Biochemist: The binder covers a largely helical face of cell wall mannoprotein 1 from Aspergillaceae, where nonpolar patches lie beside polar and acidic side chains.

The target sequence is MIAKQLLAVLLSIGVSASPLALRDASTVLADLSSISDHLSTLSTTVANFDGTLTGAVSVQQDEMTLSDALNKTVIDLTASPVFGAAESTSVTKAVTGLETSIVTVLDKIIGKKSSFASAGVTSVVLSDLQALQGLTDDLSTQLQRKVTAGDASTIASEAAQLDAVYAVAISAFS

The starting design, a 65-residue minibinder with two helices, is QESEDDEEEIEELEELIEKLKKLDKRVKKKQKRDKNPKQKKRRKKIIGNLEELAFVIEKKLKELQ

Predicted structure:
């Protein structure tokens, strides 16, 4: 009885999307918050990076966690309906915050180039930067399809700015 | 004293390799569950990056032995 009542309540609450399309703005906002947390963790790990292989593994683990969160967000966006105006504003504000956090991490990685070279891992960092850029571009593409036209223009401009910073970082490790 | 330093580094590198093997296994398990070709490709890249780092560490370990 209670399980049937709980299911009926969930369906009658009329979640904006059907049960099969439970990827919505709240899911995406939670995903963006997770990316922000992992960017903060990676930023701290890179700031403390000491040029050892133990430190390099810690950076790689944080990069992997961030990449997985980015990939999940892209998938959730692909399955999400187009956002309403209020949802679009909230998502775009969160994305603007992520841009700042990504620039911070990339600047720290560039500043640690000699430490990464001492660990013998510059090719690994290059591969990581290329993977992160690809995921960041995928995220931007899917966001632009789900937000208002004005917010899509903002996100596209921010993506172009990020690609310029990625290019500097990638060049530094090439 | 130099011999003891090398033995400690060898143990540390062996622990790092084991940690990377566990991460690799976990990501490969997730990849087998990926239904989206793009997600599968992205996870393949993550696996490749982990394995490249493992190769760097294995090379360092061989130089010490």
């Amino acid at each position: 009885m209670i399980a049937k009542q709980l299911l009926a309540v969930l369906l009658s609450i009329g979640v904006s999307a059907s049960p099969l399309a439970l990827r919505d703005a709240s899911t995406v906002l939670a995903d963006l918050s997770s990316i922000s947390d992992h960017l903060s963790t990676l930023s701290t790990t890179v700031a403390n990076f000491d040029g050892t292989l133990t430190g390099a593994v810690s950076v790689q683990q944080d990069e992997m966690t961030l990449s997985d969160a980015l990939n999940k967000t892209v998938i959730d966006l692909t399955a999400s309906p187009v956002f309403g105006a209020a949802e679009s504003t909230s998502v775009t504000k969160a994305v603007t915050g992520l841009e700042t956090s990504i620039v911070t991490v990339l600047d720290k990685i560039i500043g640690k180039k000699s430490s990464f070279a001492s660990a013998g891992v510059t090719s690994v960092v290059l591969s990581d930067l290329q993977a992160l850029q690809g995921l960041t571009d995928d995220l931007s593409t899917q966001l632009q399809r789900k937000v208002t036209a004005g917010d899509a223009s903002t996100i596209a401009s921010e993506a172009a700015q990020l690609d310029a910073v990625y290019a500097v970082a990638i060049s530094a490790f090439s | 004293q130099e011999s003891e330093d090398d033995e400690e580094e060898i143990e540390e590198l062996e622990e790092l390799i084991e940690k990377l093997k566990k991460l690799d296994k976990r990501v490969k398990k997730k990849q087998k569950r990926d239904k989206n070709p793009k997600q599968k490709k992205r996870r393949k890249k993550i696996i490749g990056n982990l394995e490249e780092l493992a190769f760097v560490i294995e090379k360092k370990l061989k130089e010490l032995q």

Structural biologist: Every structure and outcome here is computed from modelled interfaces, not measured. Each design is compared with the parent sequence, the best one so far.

Biochemist: Binder Leu20, in the first helix, rests on target Val57, and binder Ile57, in the second, on target Leu53. How does affinity change with p.Leu20Tyr and p.Ile57Val?

Structural biologist: Predicted affinity falls sharply. Binder Val57 still reaches target Leu53, but Tyr20 finds no steady partner, perhaps because its ring fits poorly there.

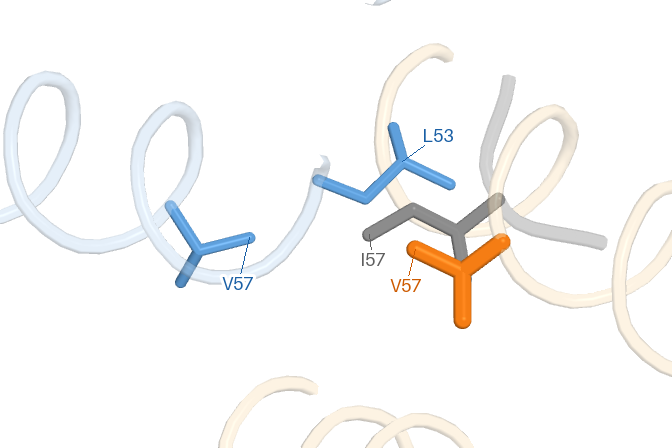
Position of p.Ile57Val near target Leu53 and Val57, with the old side chain gray, the new one orange and target residues blue. Throughout, dashed lines are the polar contacts of just the one model drawn; the text follows the consensus of the predictions, so the two can differ.

Biochemist: In the second helix, binder Leu50 touches target Met64, while binder Glu52 hydrogen-bonds to target Ser123 and Ser127 and lies against Val124. Could p.Leu50Tyr with p.Glu52Lys tighten the hold?

Structural biologist: No, the predicted hold is much looser. Tyr50 meets target Gln60 and Met64, but Lys52 loses the serine bonds. Added bulk or the reversed charge could be responsible.

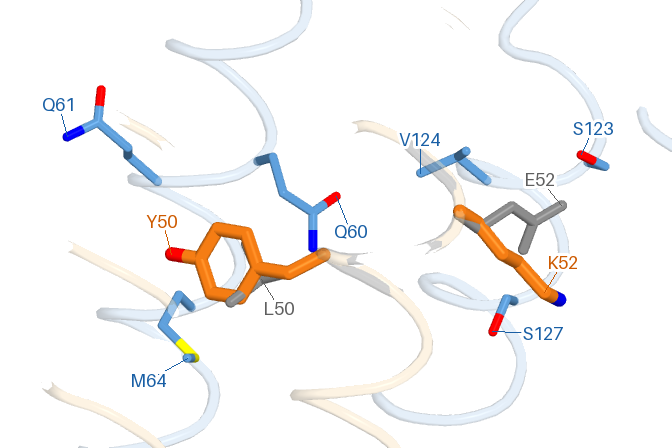
Mutations p.Glu52Lys and p.Leu50Tyr near target Gln60, Met64, Ser123, Val124 and Ser127.

Biochemist: Binder Arg42 pairs with target Asp138, binder Asn49 bonds to target Asp128, and binder Val56 grazes target Leu53 and Val121. What happens with p.Leu20Ile, beside target Val57, plus p.Arg42Lys, p.Asn49Gln and p.Val56Asp?

Structural biologist: Predicted binding drops steeply, and no reliable placement emerges. An aspartate beside nonpolar residues may be costly to strip of water, though no mutation is isolated.

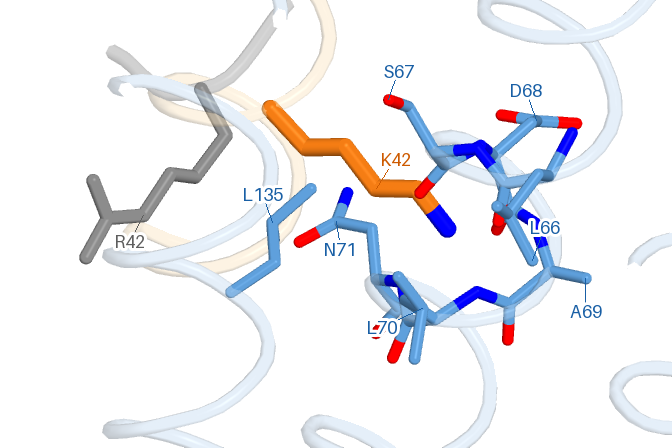
Mutation p.Arg42Lys, overlaid on the parent pose, near target Ser67, Asp68, Asn71 and Leu135.

Biochemist: Binder Lys45 lies against target Ser127 and Ala131, and binder Lys60 against target Leu53. What would you expect from p.Lys45Tyr and p.Lys60Arg?

Structural biologist: Expect stronger binding, probably, so both enter the parent sequence. Arg60 stays on target Leu53, and Tyr45 has no stable contact, so neither obviously explains the gain. Elsewhere, binder Arg42 gains hydrogen bonds to target Ser67, and binder Gln39 to target Asn71.

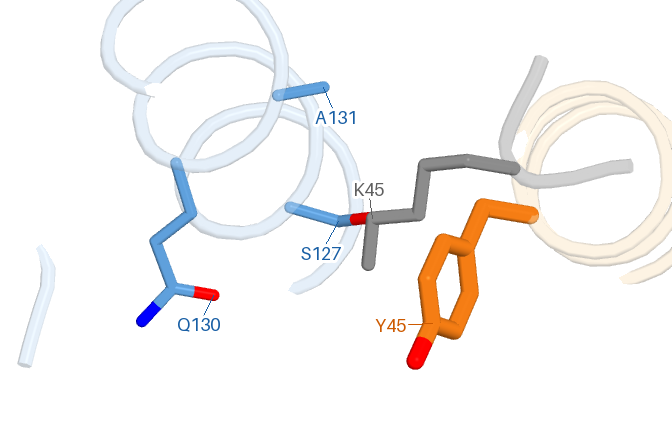
Mutation p.Lys45Tyr near target Ser127, Gln130 and Ala131.

Biochemist: Binder Leu20 and Ile57 still cover target Val57 and Leu53, respectively. Describe the effect of p.Leu20Lys with p.Ile57Pro.

Structural biologist: Predicted affinity falls a long way, leaving the docking uncertain. Lysine brings charge to a nonpolar contact and proline interrupts helical hydrogen bonding, so either might do harm.

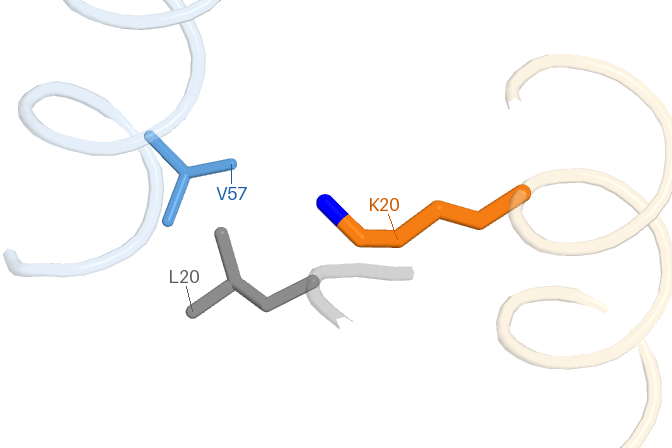
Mutation p.Leu20Lys, overlaid on the parent pose, near target Val57.

Biochemist: Binder Leu16 covers target Leu53, Thr54 and Val57, with binder Arg60 also on that leucine. Binder Lys38 and Arg42 form salt bridges to target Asp138 and Asp68, respectively. Could p.Leu16Ile, p.Lys38Tyr, p.Arg42Glu and p.Arg60Met improve the grip?

Structural biologist: No, the computed grip is far weaker, with no trustworthy pose. These mutations remove positive charge and add an acid near target aspartates, which plausibly causes repulsion.

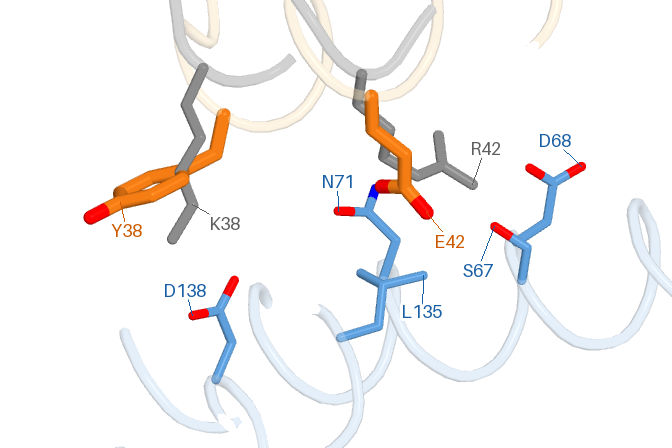
Mutations p.Arg42Glu and p.Lys38Tyr, overlaid on the parent pose, near target Asp68, Asn71 and Asp138.

Biochemist: Binder Lys30 now has no steady partner. Binder Gln39 bonds to target Asn71, binder Asn49 to target Ser127 and Asp128, and binder Leu50 touches target Met64. What happens with p.Lys30Val, p.Gln39Ser, p.Asn49Asp and p.Leu50Phe?

Structural biologist: Binding likely goes down a lot. Val30 stays free, Ser39 keeps the bond, and Phe50 meets target Gln60 and Met64. Asp49 sits close to target Glu63 and Asp128, making like-charge repulsion a reasonable suspect.

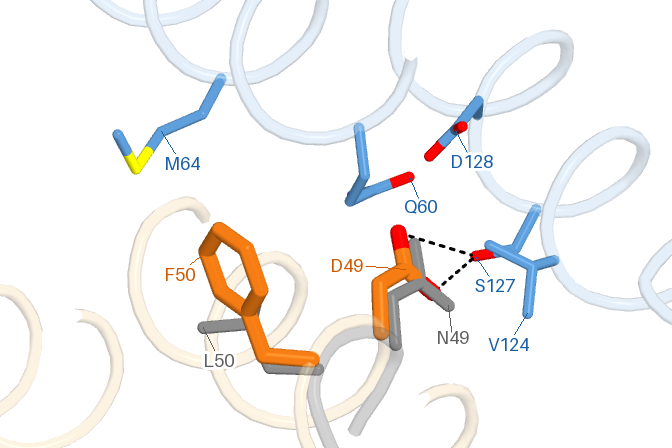
Mutations p.Asn49Asp and p.Leu50Phe near target Gln60, Met64, Ser127 and Asp128.

Biochemist: Binder Ile46 and Leu50 share target Met64, binder Glu52 touches target Val124, and binder Arg60 touches target Leu53. What would you expect from p.Ile46Lys, p.Leu50Phe, p.Glu52Pro and p.Arg60Asn?

Structural biologist: Expect much weaker binding. The binder shifts and Lys46 leaves target Met64, while the other replacements keep their partners. Lost packing and a proline within the helix may both contribute.

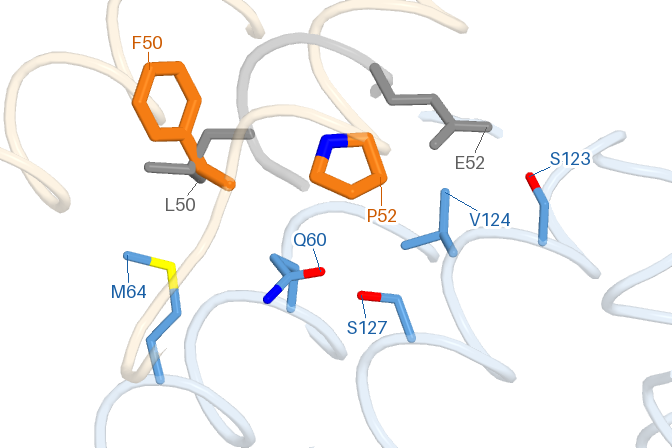
Mutations p.Glu52Pro and p.Leu50Phe near target Gln60, Met64, Ser123 and Val124.

Biochemist: With binder Glu52 on target Val124 and binder Ile57 on target Leu53, how does affinity respond to p.Glu52Ser and p.Ile57Arg?

Structural biologist: Predicted affinity falls heavily, and the binder's position is unresolved. Serine may be too short to cover the valine, and arginine too large and charged for its nonpolar surroundings.

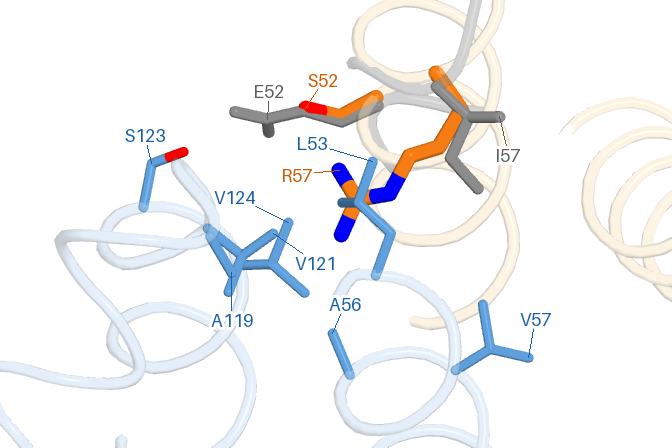
Mutations p.Ile57Arg and p.Glu52Ser, overlaid on the parent pose, near target Leu53, Val57, Val121 and Val124.

Biochemist: Binder Leu53 sits against target Val57 and Gln60. Binder Leu20, Glu52 and Arg60 touch target Val57, Val124 and Leu53, respectively. Could p.Leu20Val, p.Glu52Asp, p.Leu53Arg and p.Arg60Ile give a tighter hold?

Structural biologist: No, a far looser one is predicted, without a dependable pose. Burying arginine among the target's valines looks unfavorable, and the shorter side chains may leave gaps.

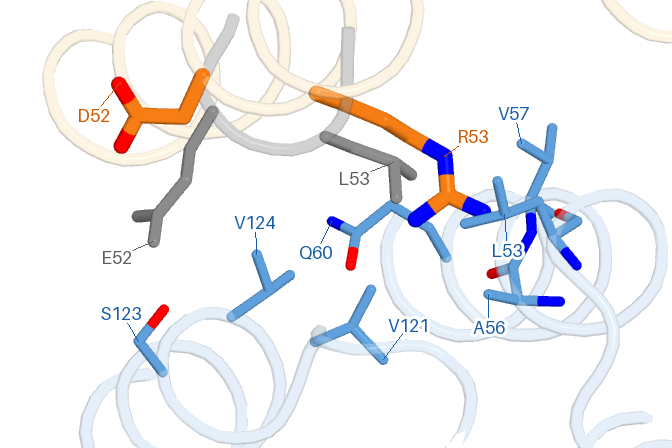
Mutations p.Leu53Arg and p.Glu52Asp, overlaid on the parent pose, near target Val57, Gln60, Val121 and Val124.

Biochemist: Binder Glu4, Ile17 and Lys22, in the first helix, make no lasting target contact, while binder Gln39 bonds to target Asn71. What happens with p.Glu4Pro, p.Ile17Leu, p.Lys22Arg and p.Gln39Asp?

Structural biologist: Binding likely stays put, and the parent sequence stands. The first three positions remain unengaged and Asp39 preserves the hydrogen bond, which may explain the tolerance.

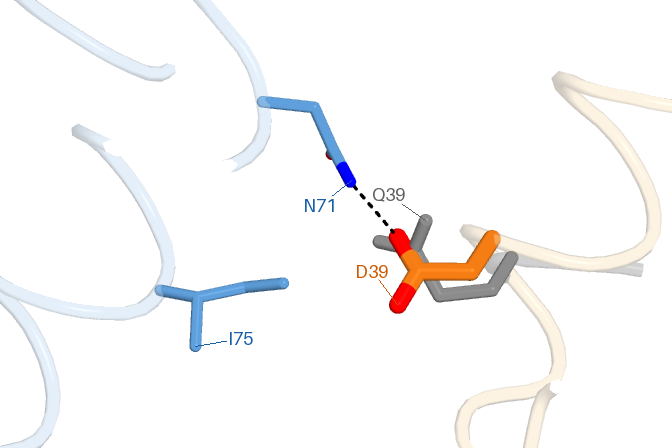
Mutation p.Gln39Asp near target Asn71 and Ile75.

Biochemist: Binder Gln39 and Arg42 both meet target Asn71, the arginine also engaging target Ser67 and Asp68. Binder Ile46 touches target Met64, and binder Ile57 target Leu53. What would you expect from p.Gln39Ser, p.Arg42Leu, p.Ile46Tyr and p.Ile57Thr?

Structural biologist: Expect stronger binding, probably, and all four join the parent sequence. Ser39 keeps its bond, Leu42 rests on target Ser67 and Asn71, and Thr57 only brushes target Leu53. Tyr46 lies along target Met64, Ser67 and Asp68, hydrogen-bonding to the Asp68 side chain and nearby backbone. Binder Tyr45 now bonds to target Glu63 and Asp128. Tyrosine offers both a broad surface and a hydroxyl, which may suit this acidic patch, but the credit belongs to the set.

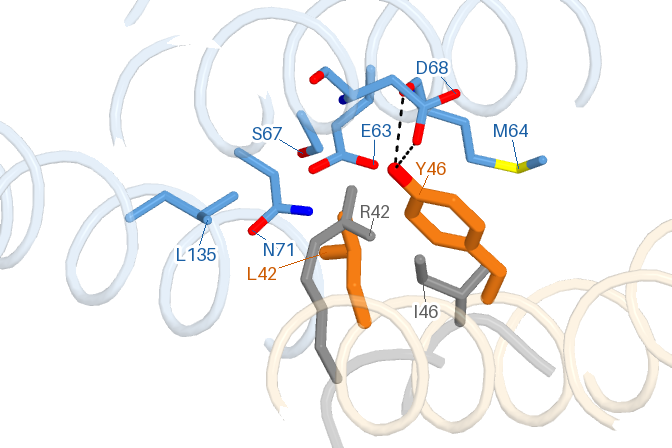
Mutations p.Arg42Leu and p.Ile46Tyr near target Met64, Ser67, Asp68 and Asn71.

Biochemist: Binder Leu16 covers target Leu53, Thr54 and Val57, and binder Leu53 now meets target Gln60, Val121 and Val124. Describe the change with p.Leu16Ala and p.Leu53Gln.

Structural biologist: Predicted affinity falls substantially. Ala16 hardly reaches its partners. Gln53 bonds to the backbone of target Ala56 but leaves Val121, so the new bond apparently cannot repay the lost nonpolar packing.

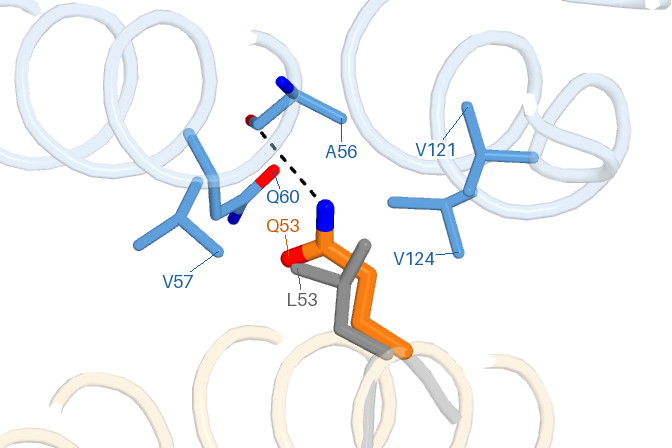
Mutation p.Leu53Gln near target Ala56, Gln60, Val121 and Val124.

Biochemist: Binder Arg33 and Lys44 lack steady partners, binder Tyr45 bonds to target Glu63 and Asp128, and binder Val56 touches target Leu53. Could p.Arg33Glu, p.Lys44Arg, p.Tyr45Arg and p.Val56Ala tighten the hold?

Structural biologist: No, the predicted hold stays similar, so the parent sequence is kept. Glu33 and Arg44 remain free, and Ala56 just skims the leucine. Arg45 forms salt bridges to the same target acids, seemingly a fair substitute for tyrosine.

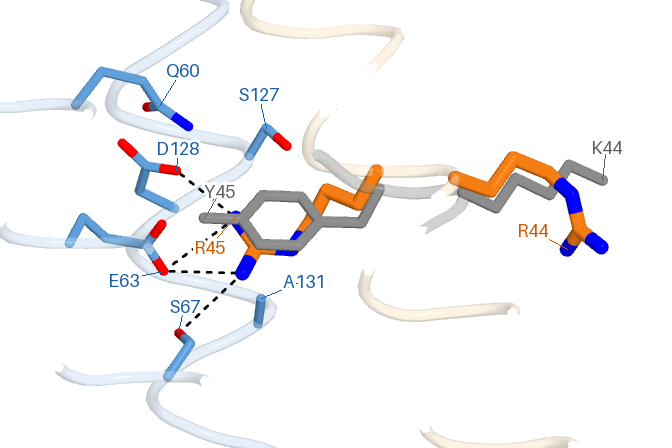
Mutations p.Tyr45Arg and p.Lys44Arg near target Glu63, Ser67, Asp128 and Ala131.

Biochemist: Binder Leu20 rests on target Val57, and binder Tyr46 bonds to target Asp68. What happens with p.Leu20Pro and p.Tyr46Phe?

Structural biologist: Binding likely goes down. Pro20 scarcely meets the valine. Phe46 keeps the packing but loses the hydrogen bonds, and binder Tyr45 lets go of the target's acids. The missing hydroxyl, a distorted helix or both could account for it.

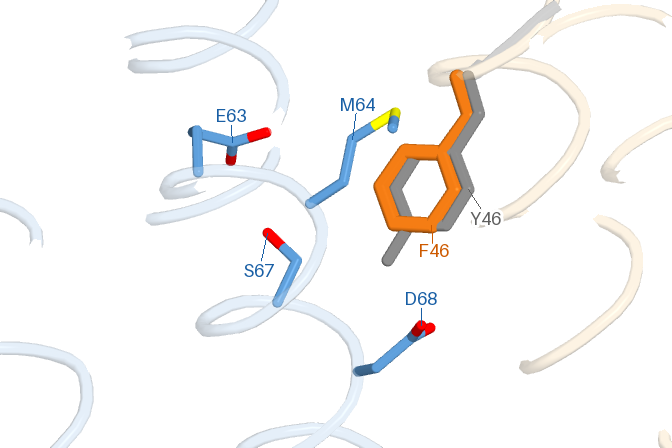
Mutation p.Tyr46Phe near target Glu63, Met64, Ser67 and Asp68.

Biochemist: Binder Lys19 bonds to target Gln61, binder Lys38 grazes target Asp138, and binder Leu42 lies on target Ser67 and Asn71. Binder Asn49 bonds to target Gln60, Ser127, Asp128 and the Val124 backbone. What would you expect from p.Lys19Glu, p.Lys38Tyr, p.Leu42Met and p.Asn49Tyr?

Structural biologist: Expect far weaker binding, with no convincing placement. Tyrosine may be too bulky for the asparagine's close polar network, although the other mutations could matter too.

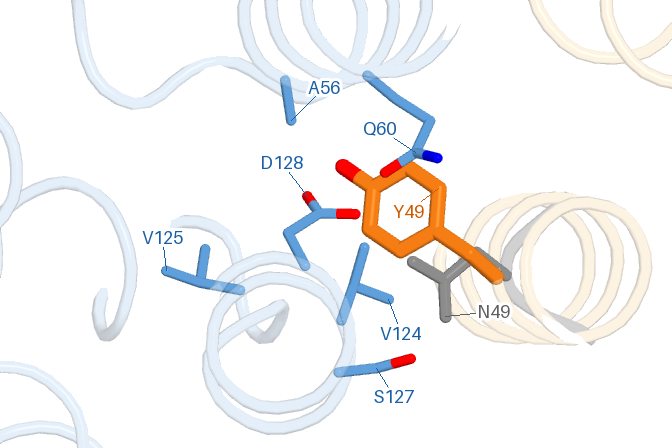
Mutation p.Asn49Tyr, overlaid on the parent pose, near target Gln60, Val124, Ser127 and Asp128.

Biochemist: Binder Phe55 and Leu61 make no steady target contact, binder Leu20 touches target Val57, and binder Tyr46 spans target Met64 to Asp68. How does affinity change with p.Leu20Ile, p.Tyr46Gln, p.Phe55Lys and p.Leu61Ile?

Structural biologist: Predicted affinity holds steady, and these are not carried forward. Lys55 and Ile61 stay unengaged, and Ile20 keeps the valine contact. Gln46 touches target Met64 and bonds to Ser67 and Asp68, suggesting that hydrogen bonding matters more here than a ring. Binder Tyr45 again loses its bonds, so they seem dispensable.

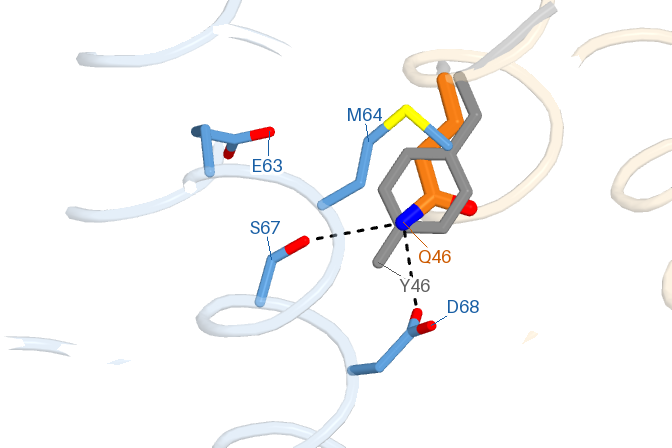
Mutation p.Tyr46Gln near target Glu63, Met64, Ser67 and Asp68.

Biochemist: Which design comes out best?

Structural biologist: The one carrying p.Gln39Ser, p.Arg42Leu, p.Lys45Tyr, p.Ile46Tyr, p.Ile57Thr and p.Lys60Arg. It is predicted to bind better than the start, with a confidently modelled interface.

Its sequence is QESEDDEEEIEELEELIEKLKKLDKRVKKKQKRDKNPKSKKLRKYYIGNLEELAFVTEKRLKELQ

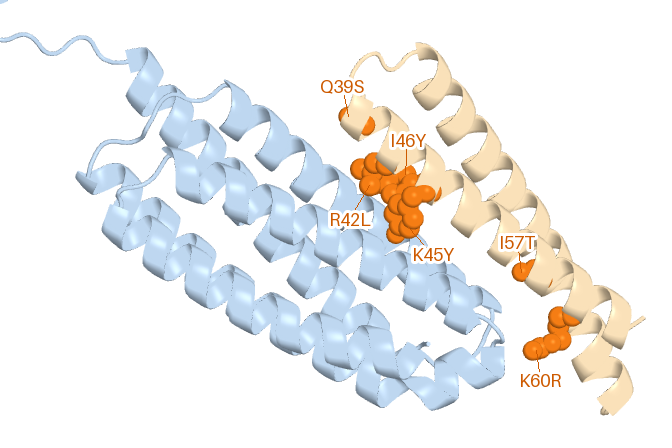
The whole final complex, with the target pale blue, the binder pale orange and side chains differing from the start as orange spheres.

Biochemist: What does this target want from a binder?

Structural biologist: The predictions favor aliphatic side chains over its nonpolar patches: binder Leu16 and leucine or isoleucine at 20 around target Val57, binder Leu50 on target Met64, and binder Leu53 against target Val121 and Val124. They also favor keeping binder Glu52 beside that last valine.

On the polar side, they favor a compact, neutral asparagine at binder position 49, tyrosine or arginine at 45 facing target Glu63 and Asp128, and tyrosine or glutamine at 46 to combine packing with a bond to target Asp68. Binder position 39 reaches target Asn71 with several polar residues, and leucine serves at 42.

Because mutations come in groups, the cautions are inferences. The predictions argue against acids at binder positions 42 and 49, rings at 50, shrinking 16, polar or charged replacements for binder Leu53, and proline within the contacting stretches of helix.